# Designing a minibinder against an IS200-like transposase

The binder covers the face and edge of a β-sheet, together with neighbouring loops, on a transposase IS200-like domain-containing protein from Bacilli.

Target sequence: MHEFERNRHSFYSLYYHLVVVTKYRKKCISKEMHHRLKEIAEDIFSRFKCKLIEMNGEEDHIHLLFKAPPQVQLSKLINNFKTVSSRYIRKEFQNELSKYYWKPYFWSNSYMIFSTGGTPLEVIKKYIEEQDKHSLTPPS

Starting binder, 64 residues: EMTIDEAIRILLSLSEDELRAVAEEVKRRTGSDDITISKRYFDFSEDTFFQVAELALELIRAAQ

Backbone model:
């Protein structure tokens, strides 16, 4: 049996911190908006076989702690979350957001991600690098 | 010791261009493969995340 296949019986959960920031750092995230963002994140992350563990933040950013299997394409998960959450929040909080944005904005284009947990660093880097190669396709 | 939340606040006090410059400098100093920087994201290990935050804090304090 190949060494890689033997290790598949040990489910390695990789832990990640994701930070996403509002466009132009507008302090537009209310408590109600935060609650809604958490519901959307829980739904989307579970659809990608991930588990949202904690979400906190301030009025201009959120910080998500989640775990994911090594095969999850992180860039695809993150881009999906940003796209879907932006659409729902802009629709549901249109009046509140109109004070901050004249265009259909919500998130900044960039994000920050870093890994934590018990998975060896070389394994984490390899999976992250493979995800980055697949994520070079522009988001819609 | 710096907490994750403190580090996030420090890094977010920088503009994106400033954050990029600090992250590139840490990468240069350490020769680290643990930092990936692109137009769309910053990807760190936990250790390099804190190294970037510590350098950012040092530079902020030096500018005061």
């Amino acid at each position: 049996m190949h060494e890689f296949e033997r290790n598949r019986h040990s489910f390695y959960s990789l832990y990640y911190h994701l930070v996403v920031v509002t466009k132009y750092r507008k302090k537009c995230i209310s408590k109600e908006m935060h609650h809604r963002l958490k519901e959307i994140a829980e739904d989307i992350f579970s659809r990608f076989k991930c588990k949202l563990i904690e979400m906190n933040g301030e009025e201009d950013h959120i910080h998500l702690l989640f775990k994911a299997p090594p095969q999850v394409q992180l860039s695809k998960l993150i881009n999906n979350f940003k796209t879907v959450s932006s659409r729902y929040i802009r629709k549901e909080f249109q009046n509140e957001l109109s004070k901050y944005y004249w265009k259909p904005y919500f998130w900044s284009n960039s994000y920050m991600i870093f890994s934590t947990g018990g998975t060896p660093l070389e394994v984490i880097k390899k999976y992250i690098e493979e995800q980055d190669k697949h994520s070079l396709t522009p988001p819609s | 010791e710096m907490t994750i939340d403190e580090a996030i606040r420090i890094l977010l006090s920088l503009s994106e261009d400033e954050l990029r410059a600090v992250a590139e400098e840490v990468k240069r100093r350490t020769g680290s493969d643990d930092i990936t920087i692109s137009k769309r994201y910053f990807d760190f290990s936990e250790d390099t995340f804190f190294q970037v935050a510590e350098l950012a804090l040092e530079l902020i304090r030096a500018a005061q």

The binder's first helix lies across the sheet, while one of its strands pairs with the target's edge strand, from Tyr111 to Ser115. All structures here are predicted, and every binding outcome is inferred from them rather than measured. Each variant is built on, and compared with, the current lead, meaning the best design so far.

## 1. Arg40Asn

What does Arg40Asn do in the loop before the binder's pairing strand? The predicted effect is neutral. Both residues form a backbone hydrogen bond with target Tyr111, a link that probably needs no particular side chain. Arg40 stays.

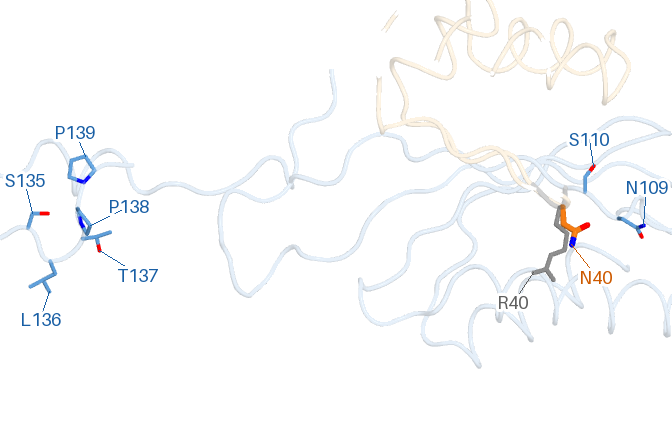
Arg40Asn, with the old side chain gray, the new one orange, and target residues including Asn109 and Ser110 blue. Dashes in these pictures mark polar contacts in a single prediction; the text counts only contacts that most of the models share.

## 2. Phe49Leu

How does Phe49Leu fare in the binder's third helix? It comes out behind in the prediction. Phenylalanine rests against target Met112 and Phe114, whereas leucine reaches only Phe114. Other contacts shift both ways: binder Arg9 gains a salt bridge to target Glu58, for example, while binder Phe44 loses target Met112. The smaller side chain may fill this hydrophobic patch less well.

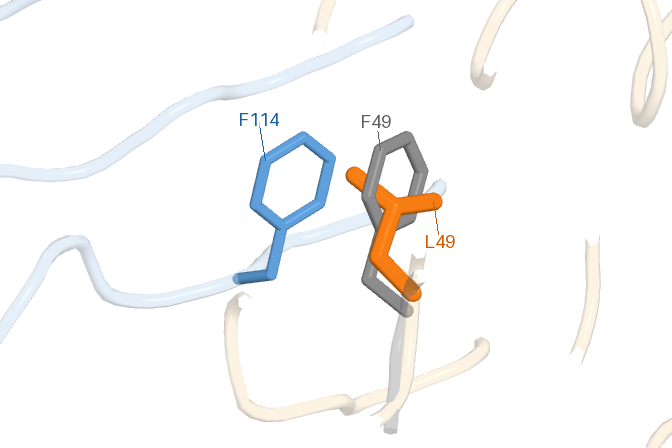
Phe49Leu beside target Phe114, with the old binder laid onto the new pose.

## 3. Leu14Ala

What follows when Leu14Ala trims the loop after the binder's first helix? The variant is expected to be a far weaker binder, and it cannot be placed reliably on the target. Leu14 only grazes target Arg25, so its contacts do not explain the loss. It may support the binder's own fold.

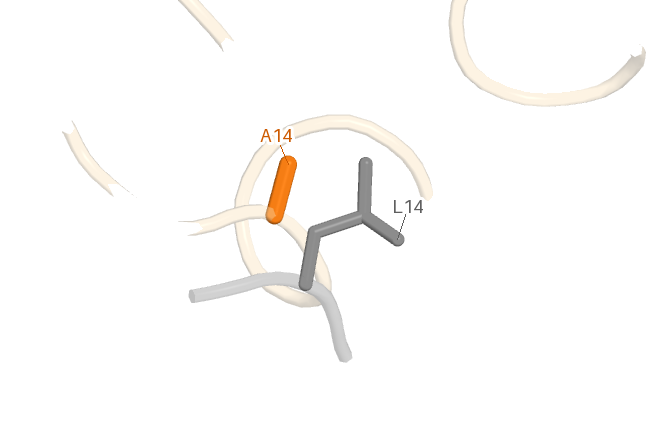
Leu14Ala, with no target residue close enough to be drawn.

## 4. Ser45Thr

Does Ser45Thr matter in the pairing strand? It is predicted to stabilize the complex. Either residue only brushes target Phe114 and Ser115. Elsewhere, binder Arg9 gains a salt bridge to target Glu58, and binder Phe49 loses contact with target Met112. Threonine's branched side chain favors strand geometry, which may steady the pairing. This variant becomes the current lead.

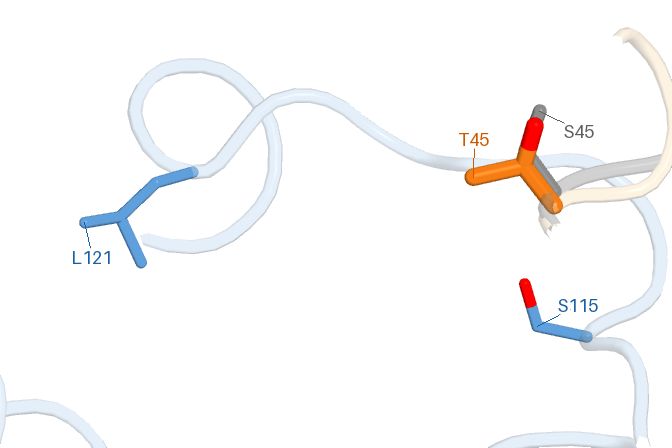
Ser45Thr with target Ser115 and Leu121.

## 5. Leu12Asp

What happens when Leu12Asp puts a charge in the first helix? The predicted effect is strongly negative. Leucine nestles against target Val21, His61 and Met112 and makes a backbone hydrogen bond to target Arg25. With aspartate, no dependable binding arrangement emerges, probably because burying a carboxylate on this largely nonpolar surface is costly.

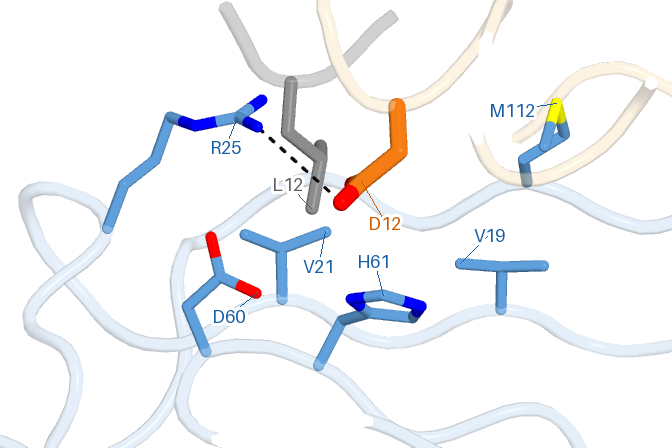
Leu12Asp among target Val19, Val21, Arg25, His61 and Met112.

## 6. Phe49Val

How does Phe49Val, in the third helix, compare with the current lead? It is inferior by the score. Valine still touches target Phe114, and binder Ile8 now does too, so no lost contact explains the result. Since leucine also fell behind, the ring's size or shape may matter.

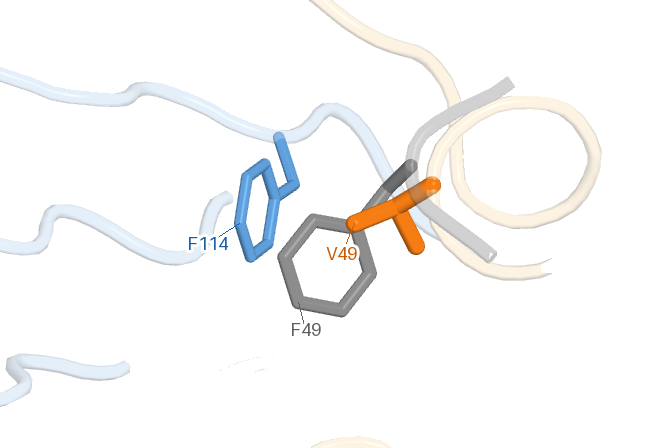
Phe49Val beside target Phe114.

## 7. Leu14Trp

What does Leu14Trp do to the loop after the first helix? It is predicted to destabilize the complex greatly. A glancing contact with target Arg25 becomes a backbone hydrogen bond, which cannot account for the drop. With both alanine and tryptophan far behind, the loop seems to need something close to leucine's shape.

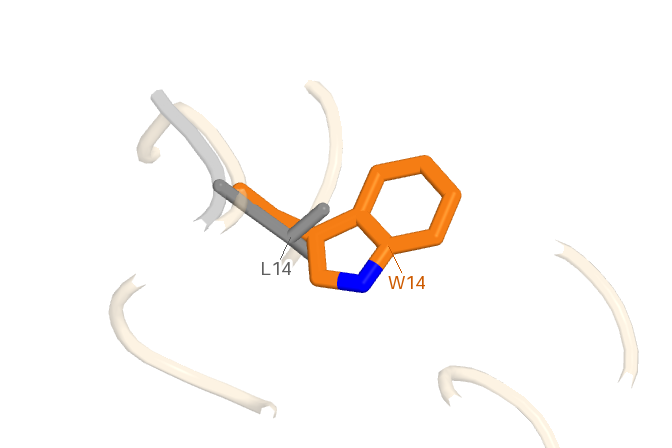
Leu14Trp, with no target residue near enough to appear.

## 8. Phe42Leu

Does Phe42Leu, in the pairing strand, alter the prediction? The two designs come out about level. Leucine keeps the backbone hydrogen bonds to target Tyr111 and Ile113 and the packing against Met112, while binder Ile8 gains contact with target His61. The ring appears dispensable, but the current lead retains Phe42.

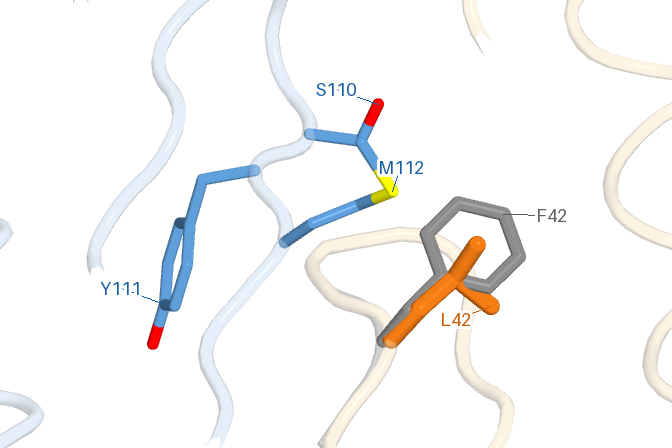
Phe42Leu with target Ser110, Tyr111 and Met112.

## 9. Arg9Met

What comes of Arg9Met in the first helix? A weaker binder is expected. Arginine's salt bridge to target Glu58 disappears, and methionine only skims target Hisididine-free packing is not restored at His61. Binder Leu12 gains contact with target Val19, but this apparently does not repay the lost charge pair.

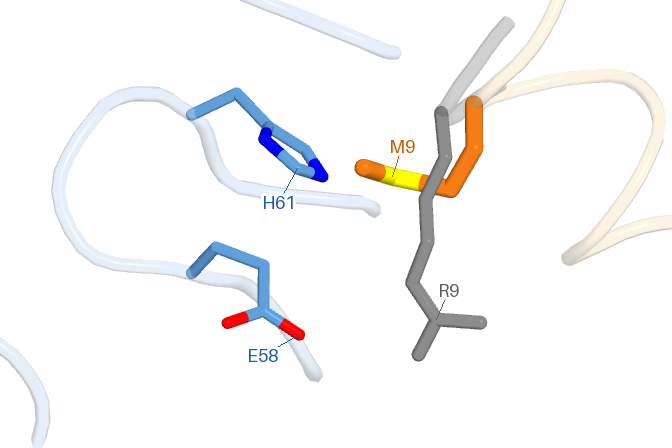
Arg9Met with target Glu58 and His61.

## 10. Glu16Asp

How does Glu16Asp, a shorter acid in the second helix, perform? The predicted effect is negative. Aspartate keeps the hydrogen bond to target Ser110 and adds a salt bridge to target Arg25, so the contacts leave the outcome unexplained. Aspartate's lower preference for helices is one possible cause.

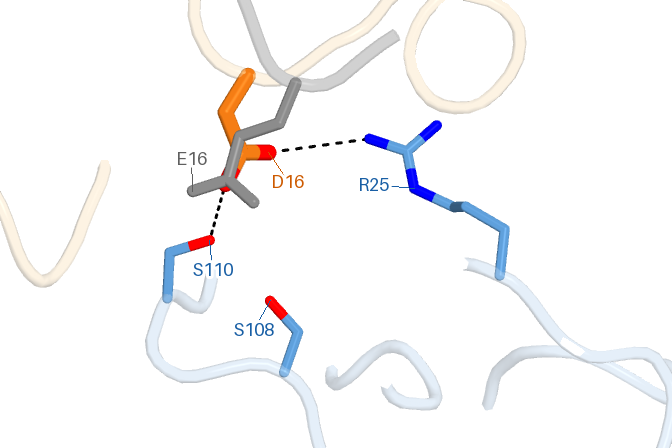
Glu16Asp with target Arg25, Ser108 and Ser110.

## 11. Tyr41Ala

What happens when Tyr41Ala removes a ring from the pairing strand? The variant comes out ahead in the prediction. Alanine still lies against target Tyr111, while binder Leu12 gains target Val19 and binder Phe49 regains target Met112. Less bulk may let the binder settle better onto the sheet. Ala41 joins Thr45 in the current lead.

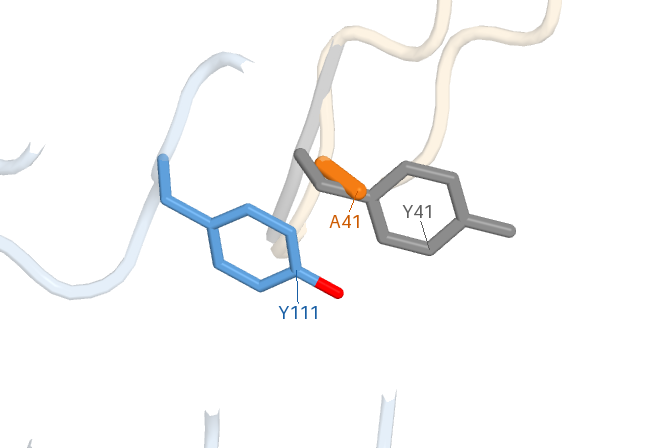
Tyr41Ala beside target Tyr111.

## 12. Phe44Tyr

What does the hydroxyl added by Phe44Tyr do in the same strand? The substitution is predicted to destabilize the complex. Tyrosine keeps the backbone bonds to target Ile113 and Ser115 and the contact with Met112, and also reaches Phe114. Target Met112 gains binder Leu12 and Leu19 as neighbours but loses Phe49. A polar group may be poorly accommodated in this hydrophobic cluster.

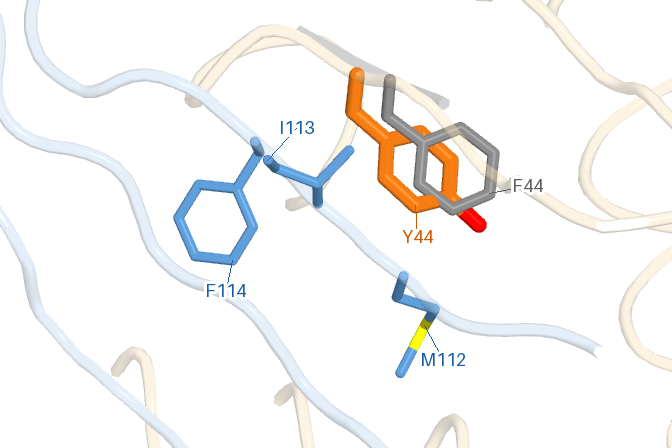
Phe44Tyr with target Met112, Ile113 and Phe114.

## 13. Ile4Tyr

How does Ile4Tyr fare near the start of the first helix? It is far inferior by the score. Isoleucine fits against target His17 and Phe114, whereas tyrosine retains only Phe114. The long, rigid side chain probably cannot use the space that isoleucine fills.

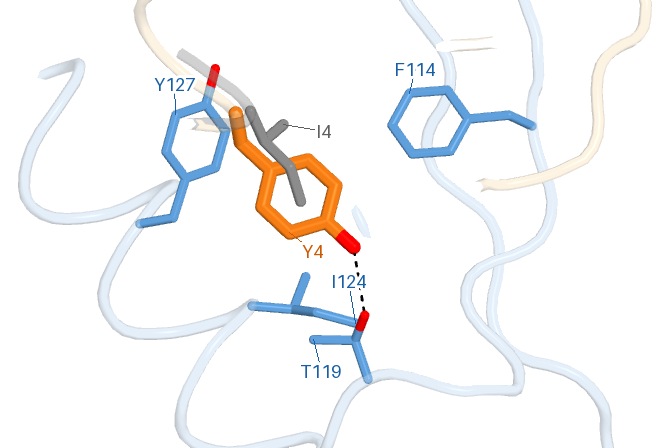
Ile4Tyr with target Phe114, Thr119, Ile124 and Tyr127, the old binder laid onto the new pose.

## 14. Asp43Val

What results from Asp43Val in the pairing strand? This variant is expected to be a stronger binder. Both residues contact target Ile113, but valine is nonpolar and favors strands, so it plausibly suits that neighbour better. Binder Leu19 gains contact with target Met112 as binder Phe49 loses it, and binder Leu12 parts from target Val19. Val43 is carried forward.

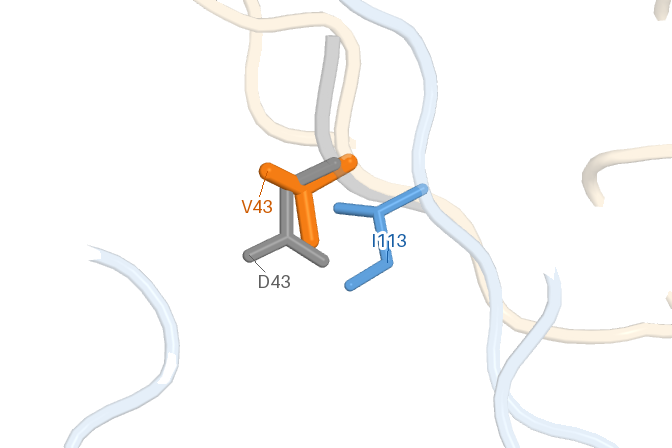
Asp43Val beside target Ile113.

## 15. Arg40Asn

Does the loop substitution Arg40Asn behave differently in the current lead? The predicted outcome is again essentially unchanged. The backbone bond to target Tyr111 persists, and asparagine adds contact with target Asn109. Binder Asp34 reaches target Leu121 and binder Val43 reaches target Ile124 and Ile128, while binder Ile4 loses target His17. These shifts bring no clear advantage, so Arg40 stays.

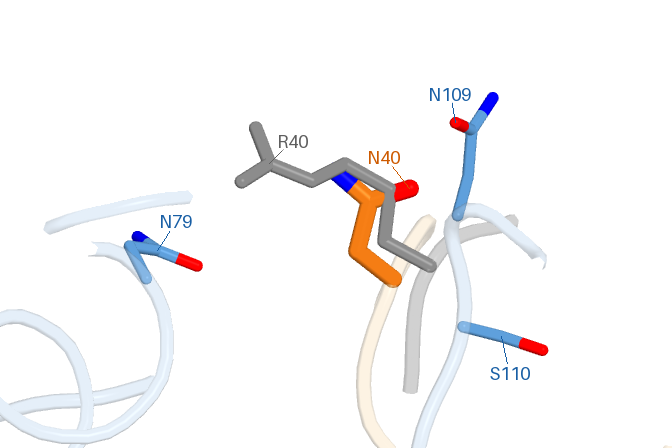
Arg40Asn with target Asn79, Asn109 and Ser110.

## 16. Leu11Phe

What does Leu11Phe do in the first helix? It comes out behind in the prediction. Either residue meets target Met112, but binder Leu19 now loses Met112 and binder Glu46 loses its packing against target Thr116. The larger ring may crowd its neighbours.

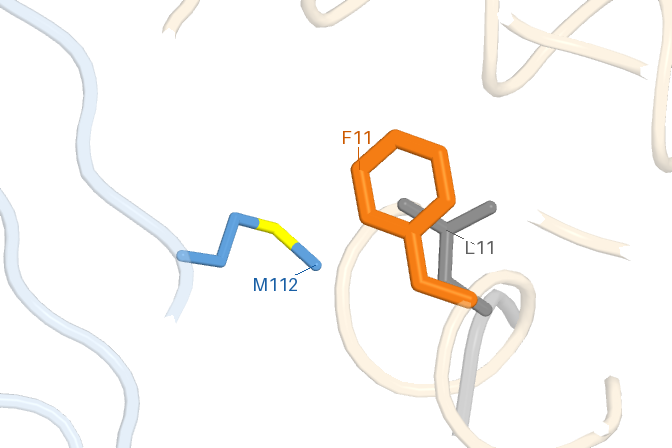
Leu11Phe beside target Met112.

## What this target wants

The best design carries Tyr41Ala, Asp43Val and Ser45Thr, all in the pairing strand. It comes out far ahead of the start in the prediction, with a confidently modelled interface.

Final sequence: EMTIDEAIRILLSLSEDELRAVAEEVKRRTGSDDITISKRAFVFTEDTFFQVAELALELIRAAQ

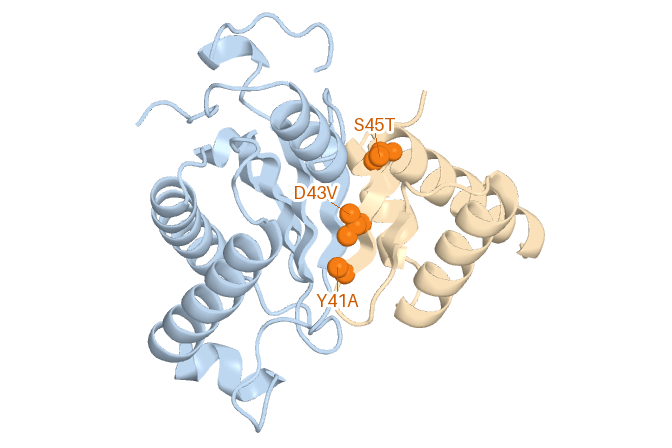
The final complex, with the target pale blue, the binder pale orange, and side chains that differ from the start as orange spheres.

The predictions favor backbone pairing of binder positions 40, 42, 44 and 46 with target Tyr111, Ile113 and Ser115. Along this stretch they prefer small alanine at 41 and branched, uncharged residues at 43 and 45. Position 40 accepts arginine or asparagine, and 42 accepts phenylalanine or leucine.

On the sheet's face, they favor aliphatic side chains at binder positions 4, 11 and 12, and phenylalanine at 44 and 49, around target Met112 and Phe114. Binder Ile8 and Leu19 also pack here but were not varied. Among polar contacts, they favor binder Arg9 opposite target Glu58 and binder Glu16 beside target Ser110.

In the binder, the predictions argue against smaller residues at 49, a hydroxyl at 44 and a ring at 11. They weigh most heavily against tyrosine at 4, an acid at 12, and replacing Leu14 with something much smaller or larger.